Designing a minibinder for a cyanobacterial DUF2141 protein

A tryptophan sits in a surface loop of the DUF2141 domain-containing protein from Cyanophyceae, offering a broad aromatic face next to strands of mixed hydrophobic and charged residues. This patch is the target of a 69-residue minibinder. Every structure and change in binding described here is a computational prediction rather than an observation.

The target sequence: MSDIFITIRNQEGYAMASHQGTLFVAIIQQDGTLISQKPVNWRWADAQFPDLPPGQYTAIAFHESVNPPETSQDVTLGANELLEVRFIYLEPEQQLLDIRIREFPLDL

The starting binder: HLSKEEIRKVGYEFLKKYFPDISEEDINIILYGNPGLVSVYLHWKIKKTLKKLAKTSPEYRKLYEFLFQ

Modelled complex:
């Protein structure tokens, strides 16, 4: 089983100051089926989607205050791994700058 | 019935005990909500470790609720 974390960041490491409860993130399956949708946690600056089988997923960020307000990233989730999908916004322009993916092996 | 200050003291001692290499900057982000970024791996590991301890410790259960509720 594996986990996906979606993180929302500005160019300097934090984007949560502009959140007004309209920021959601989601994971969907390759066929478009919604697995889960949840807000980003302010304390951890992420949202965790735990206990996912390996496979193809799409990570989506919904942030009404940035351009574009909806952005997606297709990812491949391996076995026993933690996958971070980081959406990076240039905060002065409120604009998507980059999406970065990091993989961490999980020790069982 | 524990104050936030008391829960944070429990959290500080928990983090130092189980994550002895944790930085003070990360502790402040986690316990006091200071601006910054804690790695997703550290978040995952803290949650997993504390969830296990909270099963038999009311004090750690309150810390778990404080951090993850």
């Amino acid at each position: 089983m594996s986990d996906i974390f979606i993180t929302i960041r500005n160019q300097e490491g934090y984007a949560m100051a502009s959140h007004q409860g309209t920021l959601f993130v989601a994971i969907i399956q390759q066929d478009g089926t919604l697995i889960s949708q949840k807000p980003v946690n302010w304390r951890w600056a992420d949202a965790q989607f735990p206990d996912l089988p390996p496979g193809q997923y799409t990570a989506i960020a919904f942030h009404e205050s940035v351009n574009p307000p909806e952005t997606s990233q297709d990812v491949t989730l391996g076995a026993n791994e933690l996958l971070e999908v980081r959406f990076i916004y240039l905060e002065p322009e409120q604009q998507l700058l980059d999406i970065r993916i990091r993989e961490f092996p999980l020790d069982l | 019935h524990l104050s936030k200050e008391e829960i944070r003291k429990v959290g500080y001692e928990f983090l130092k005990k189980y994550f002895p290499d944790i930085s003070e900057e990360d502790i402040n982000i986690i316990l006091y909500g200071n601006p910054g970024l804690v790695s997703v791996y550290l978040h995952w590991k803290i949650k997993k470790t504390l969830k296990k301890l909270a099963k038999t410790s009311p004090e750690y259960r309150k810390l778990y609720e404080f951090l993850f509720q």

That tryptophan is target W44, and at the start binder I30, H43 and F68 lie against it. The binder's third helix crosses the strands, where its V40, Y41 and its own W44 meet a surface that includes target F5, L82 and F104. Each round mutates the working design, meaning the best one so far.

What happens with L37D, in the loop before the third helix, and V40R, in the helix itself? The design ranks lower. L37 only grazes target G13, while V40 nestles against target F5, L82 and E84. A long, charged arginine may fit poorly there, but the mutant cannot be placed reliably on the target, and neither mutation can be singled out.

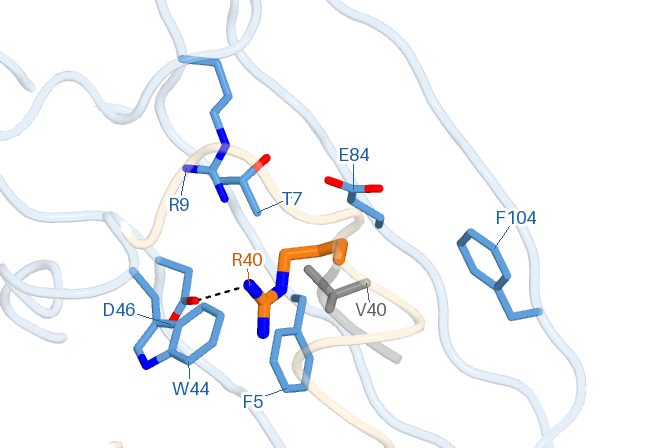
V40R near target F5, E84 and F104, with the old side chain in gray, the new one in orange and target residues in blue. Throughout, dashed lines are the polar contacts of just the one model drawn; the text follows the consensus of the predictions, so the two can differ.

How about G36V in that loop, with H43W in the third helix? The pair is computed to be unfavorable. G36 brushes target G13, and H43 touches target F5 and W44 while hydrogen bonding to D46. Both replacements add bulk, so crowding is possible, though the modelled complex is too uncertain to show it.

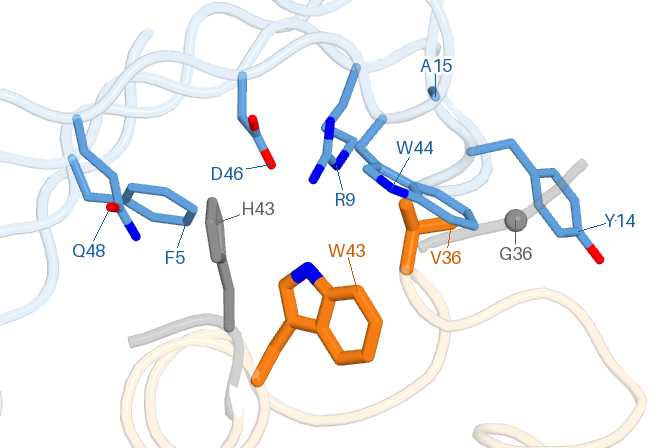
H43W and G36V among target F5, R9, W44 and D46.

What does H43E do alone? It ranks far higher and becomes the working design. The glutamate still rests on target W44, but in this model it gives up the histidine's contact with target F5 and its hydrogen bond to D46. It also puts a negative charge near that aspartate, which would normally be repulsive. These contacts do not explain the gain.

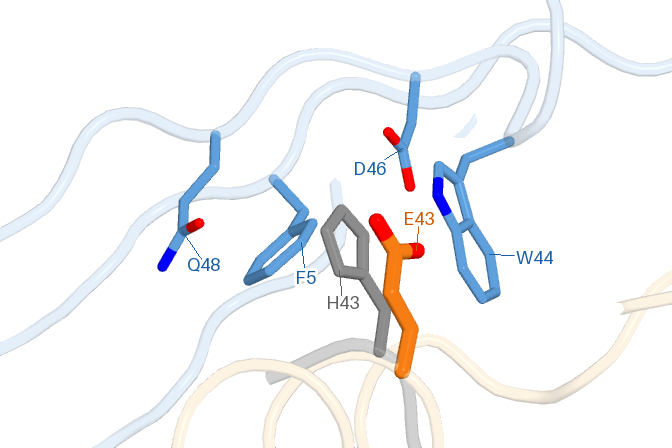
H43E beside target F5, W44, D46 and Q48.

What comes of I29R in the second helix and Y41F in the third? The modelled interface improves, and both mutations join the working design. Position 29 has no lasting contact with the target before or after. Position 41 loses its hydroxyl and keeps its ring against target F104. A less polar ring may suit that neighbor, but the credit cannot be divided.

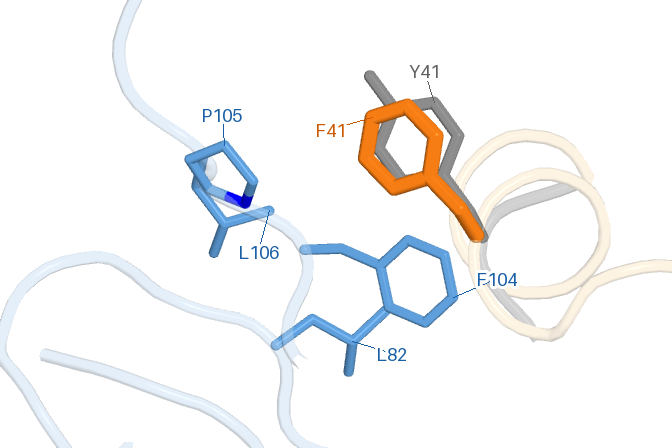
Y41F beside target L82, F104, P105 and L106.

Does Q69L, at the binder's C terminus, make a difference? The design ranks about the same, so glutamine stays. Q69 skims target N41 and W42, and leucine skims only N41. With so little contact, the polarity of this side chain probably matters little.

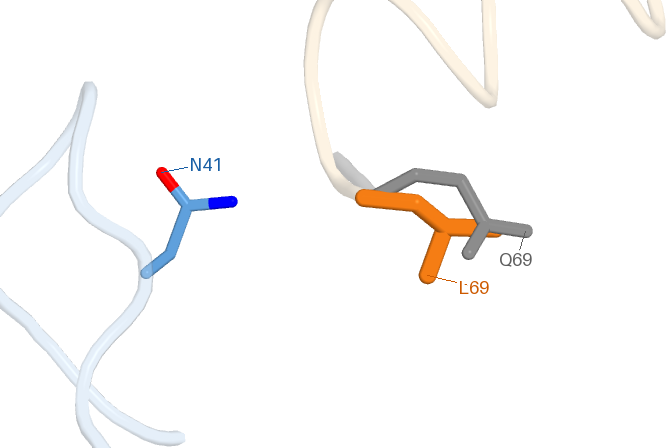
Q69L next to target N41.

What about N34L, in the loop before the third helix? The modelled interface deteriorates sharply. In the working design, N34 lies against target Y14 and A15 and hydrogen bonds to the A15 backbone. Leucine is similar in size but has no side-chain amide, and it makes no stable contact. Binder P35 and G36 lose their contacts too, suggesting that the asparagine helps position the whole loop.

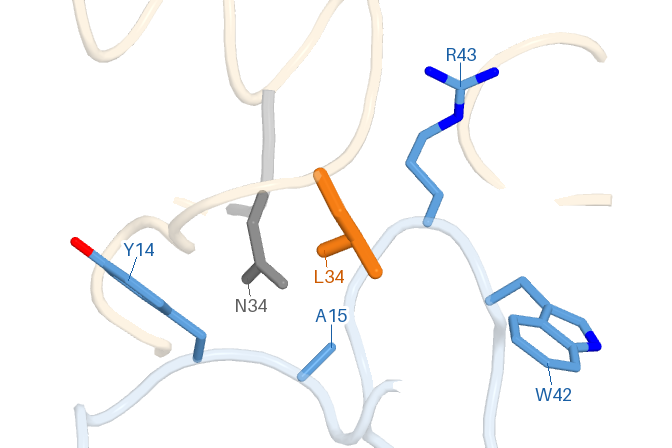
N34L with target Y14, A15, W42 and R43.

How does the neighboring mutation P35D fare? It ranks far lower. Proline sits against target R43 and W44, whereas aspartate shifts to target Y14 and forms a backbone-to-backbone hydrogen bond with A15. Binder N34 loses its hold on those same residues. Proline's ring restricts the backbone, and without it the loop may settle differently.

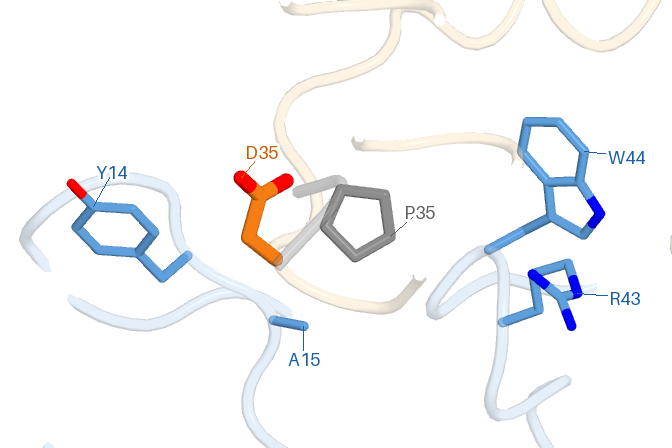
P35D among target Y14, A15, R43 and W44.

What if I30L in the second helix comes with N34G in the loop? Together they are computed to be strongly unfavorable. L30 keeps the contact with target W44 and adds a backbone hydrogen bond to R43, but G34 lets go of target Y14 and A15. Binder P35 and G36 disengage as L37 finds new partners. The resemblance to N34L points toward the missing asparagine, although I30L is not tested separately.

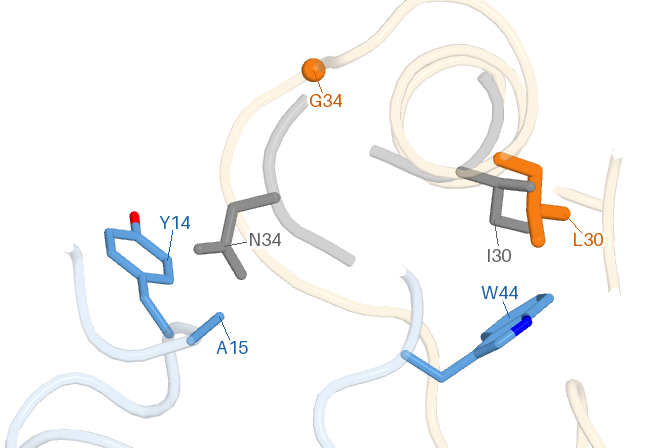
I30L and N34G with target Y14, A15 and W44.

What is the effect of L37Y, further along the loop? The design ranks lower. Leucine now lies against target G13 and Y14. Tyrosine keeps the Y14 contact and hydrogen bonds to the backbone of target E12, but binder N34 no longer presses against target A15, and binder F68 loses its backbone bond to target N41. The larger ring may disturb the surrounding fit.

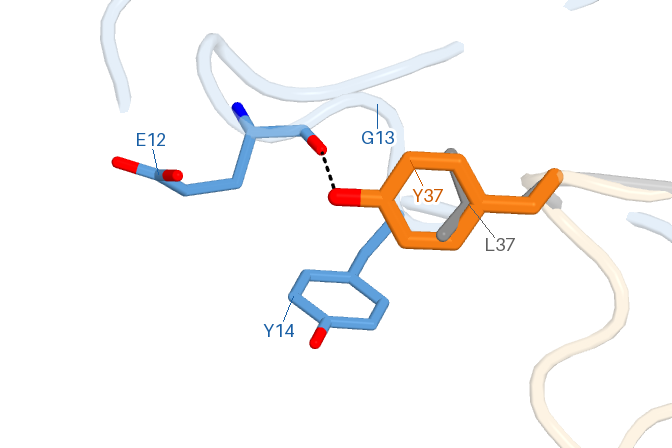
L37Y beside target E12, G13 and Y14.

How do N34S in the loop and L67A in the fourth helix work out? The modelled interface deteriorates greatly. Serine still touches target Y14 but loses A15, hydrogen bond included, perhaps because it is too short. Position 67 bonds to target W44 through its backbone, which alanine preserves. The visible loss is at 34, though trimming the leucine could also carry a cost.

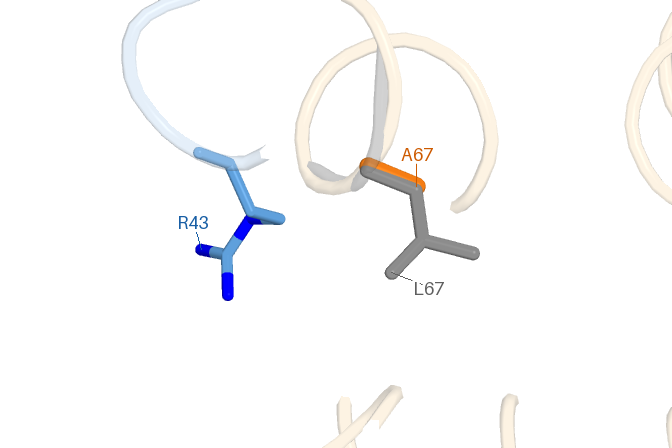
L67A near target R43.

What follows from F41K and E43K, both in the third helix? The result ranks far lower. K41 stays against target F104 and gains a salt bridge to D107. K43 touches target F5 and W44, as E43 does in the working design, and forms a salt bridge to D46. The contacts look attractive and leave the drop unexplained. One possibility is that the bridges do not repay the cost of stripping water from the lysines.

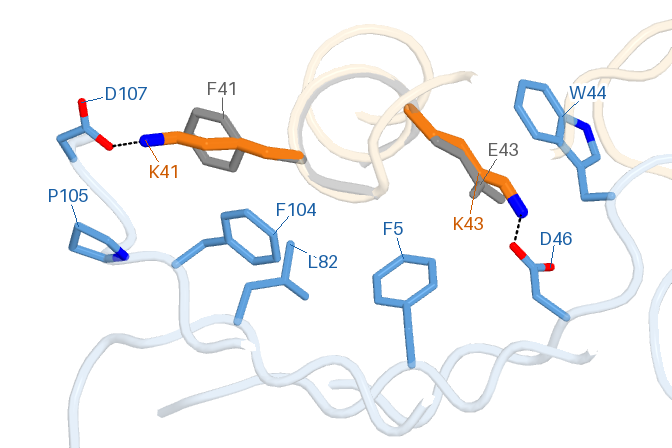
F41K and E43K with target F5, W44, D46, F104 and D107.

Where do P35T in the loop and F68V in the fourth helix leave the design? It ranks much lower. Threonine keeps proline's partners and adds a hydrogen bond to the target R43 backbone, yet binder N34 comes away from target Y14 and A15. Valine retains the backbone bond to target N41 but no longer reaches target W44. Either loss could matter.

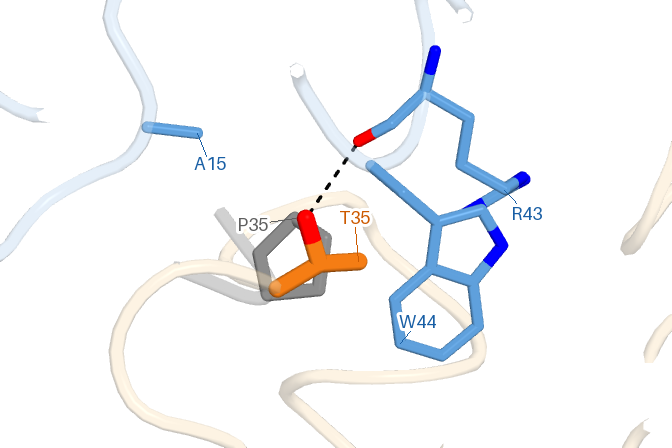
P35T beside target A15, R43 and W44.

And P35S in the loop, paired with V40I in the third helix? This is computed to be highly unfavorable. Isoleucine keeps valine's contacts and extends to target F104. Serine, however, slips off target R43 and W44, and binder N34 again detaches. The loop seems the likelier cause, but the effect of V40I alone is unknown.

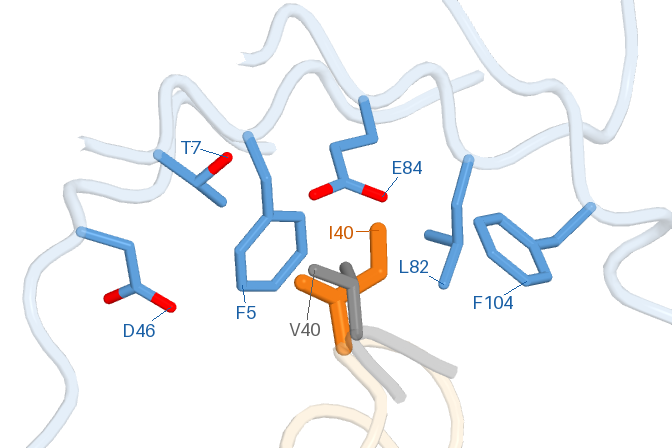
V40I among target F5, L82, E84 and F104.

What does P35A do by itself? It ranks lower, though by less than the other designs that replace this proline. Alanine remains against target R43 and W44, but binder N34 loses target A15 and binder V40 loses target L82. Every replacement at 35 disturbs N34, which supports the idea that proline shapes the loop for its neighbor.

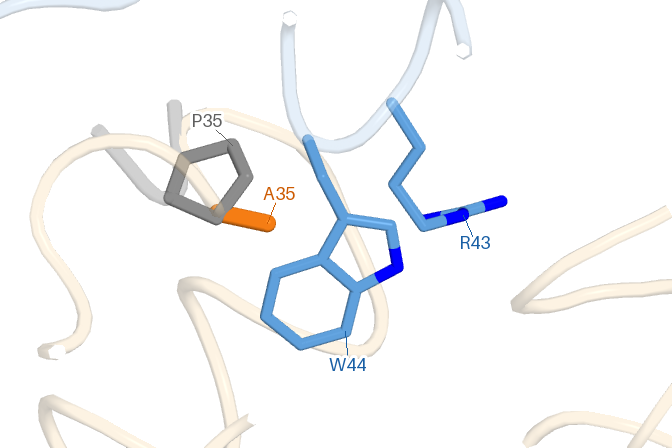
P35A next to target R43 and W44.

What happens with R29L in the second helix and E43H in the third? The modelled interface deteriorates markedly. Neither residue at 29 holds a contact with the target. Histidine touches target F5 and W44 and restores the hydrogen bond to D46, so the contacts again offer no explanation. R29L may contribute, but the result agrees with the earlier gain from H43E alone.

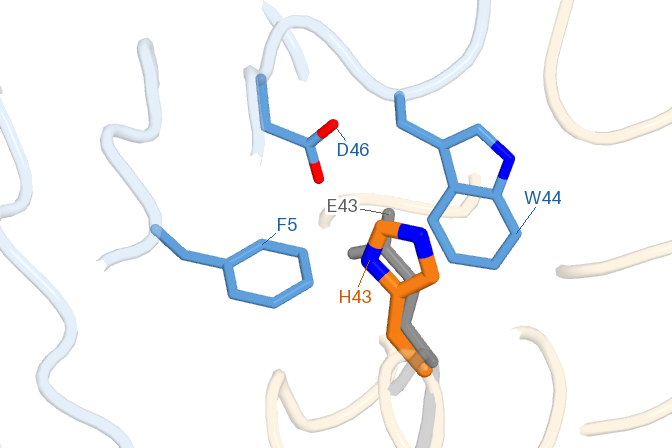
E43H beside target F5, W44 and D46.

How does the fourth helix take F68K? The design ranks far lower. The backbone hydrogen bond to target N41 survives, but the contact with target W44 disappears, and binder N34 leaves target Y14 and A15. Neither lysine here nor valine earlier reaches the tryptophan, suggesting that the phenylalanine ring helps seat the binder.

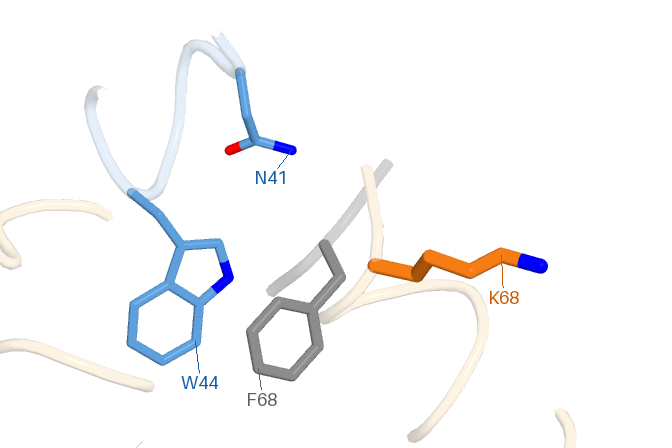
F68K near target N41 and W44.

What about L37F in the loop? It is computed to be unfavorable. Phenylalanine keeps leucine's contacts with target G13 and Y14 and adds E12, with nothing lost elsewhere, so the contacts do not account for the result. Since tyrosine also ranks lower, this spot may suit a branched aliphatic side chain better than a flat ring.

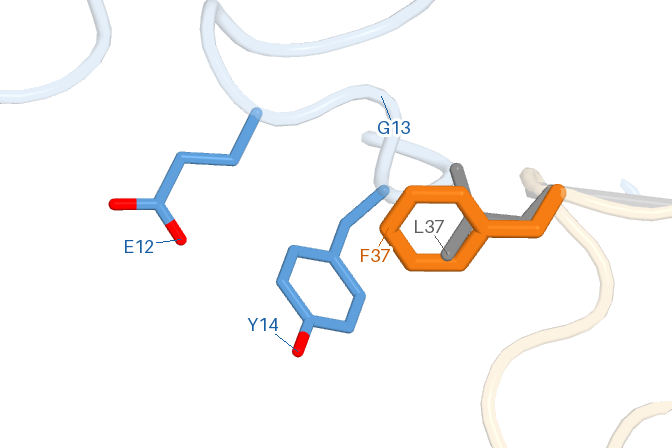
L37F beside target E12, G13 and Y14.

What does N34K bring to the loop? The modelled interface deteriorates severely. Lysine finds no stable partner, giving up target Y14 and the hydrogen bond to the A15 backbone. It can donate hydrogen bonds, but its long, flexible chain is probably a poor substitute for a compact amide.

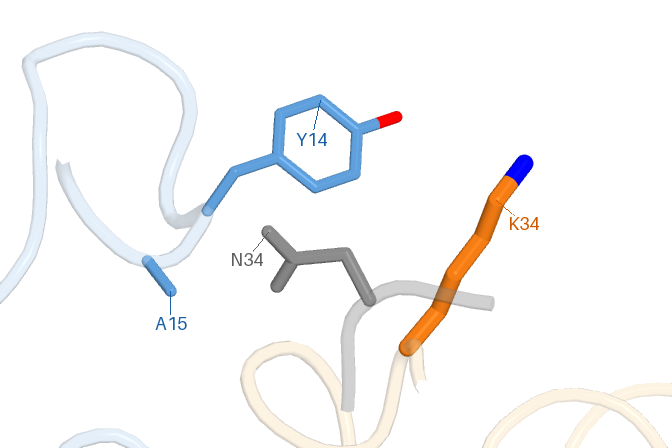
N34K near target Y14 and A15.

The best design overall is the one from the fourth round, carrying I29R, Y41F and H43E. It ranks far higher than the start, and its interface is predicted with confidence.

Its sequence: HLSKEEIRKVGYEFLKKYFPDISEEDINRILYGNPGLVSVFLEWKIKKTLKKLAKTSPEYRKLYEFLFQ

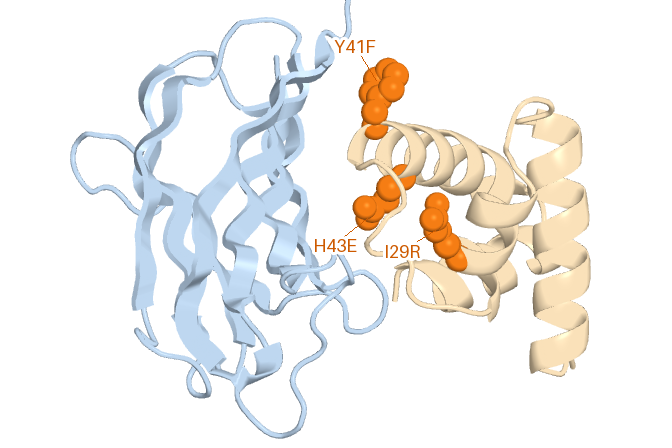
The final complex, with the target in pale blue, the binder in pale orange and the side chains changed by I29R, Y41F and H43E as orange spheres.

So what does this target want from a binder? The predictions favor hydrophobic side chains around target W44, supplied by binder I30, P35, V38 and the aromatic F68, with the backbone of binder residues 66 to 68 hydrogen bonding to the same target loop. In the binder's own loop, they favor asparagine at 34 to reach the backbone of target A15, proline at 35, and leucine at 37 against target G13 and Y14.

Over the strands, the top-ranked design sets a small hydrophobic V40 against target F5 and L82, and an aromatic F41 against target F104. Binder W44 covers target F5, L82 and L106 and hydrogen bonds to D3, while binder K47 bonds to target Q48, though no round tests either position. Glutamate is favored at binder position 43, despite the nearby target D46.

The predictions argue against replacing binder N34, P35 or F68, putting an aromatic ring at 37, or placing lysines at 41 and 43 together. They also argue against choosing a mutation just because it adds a hydrogen bond or salt bridge, since several designs gain one and still rank lower.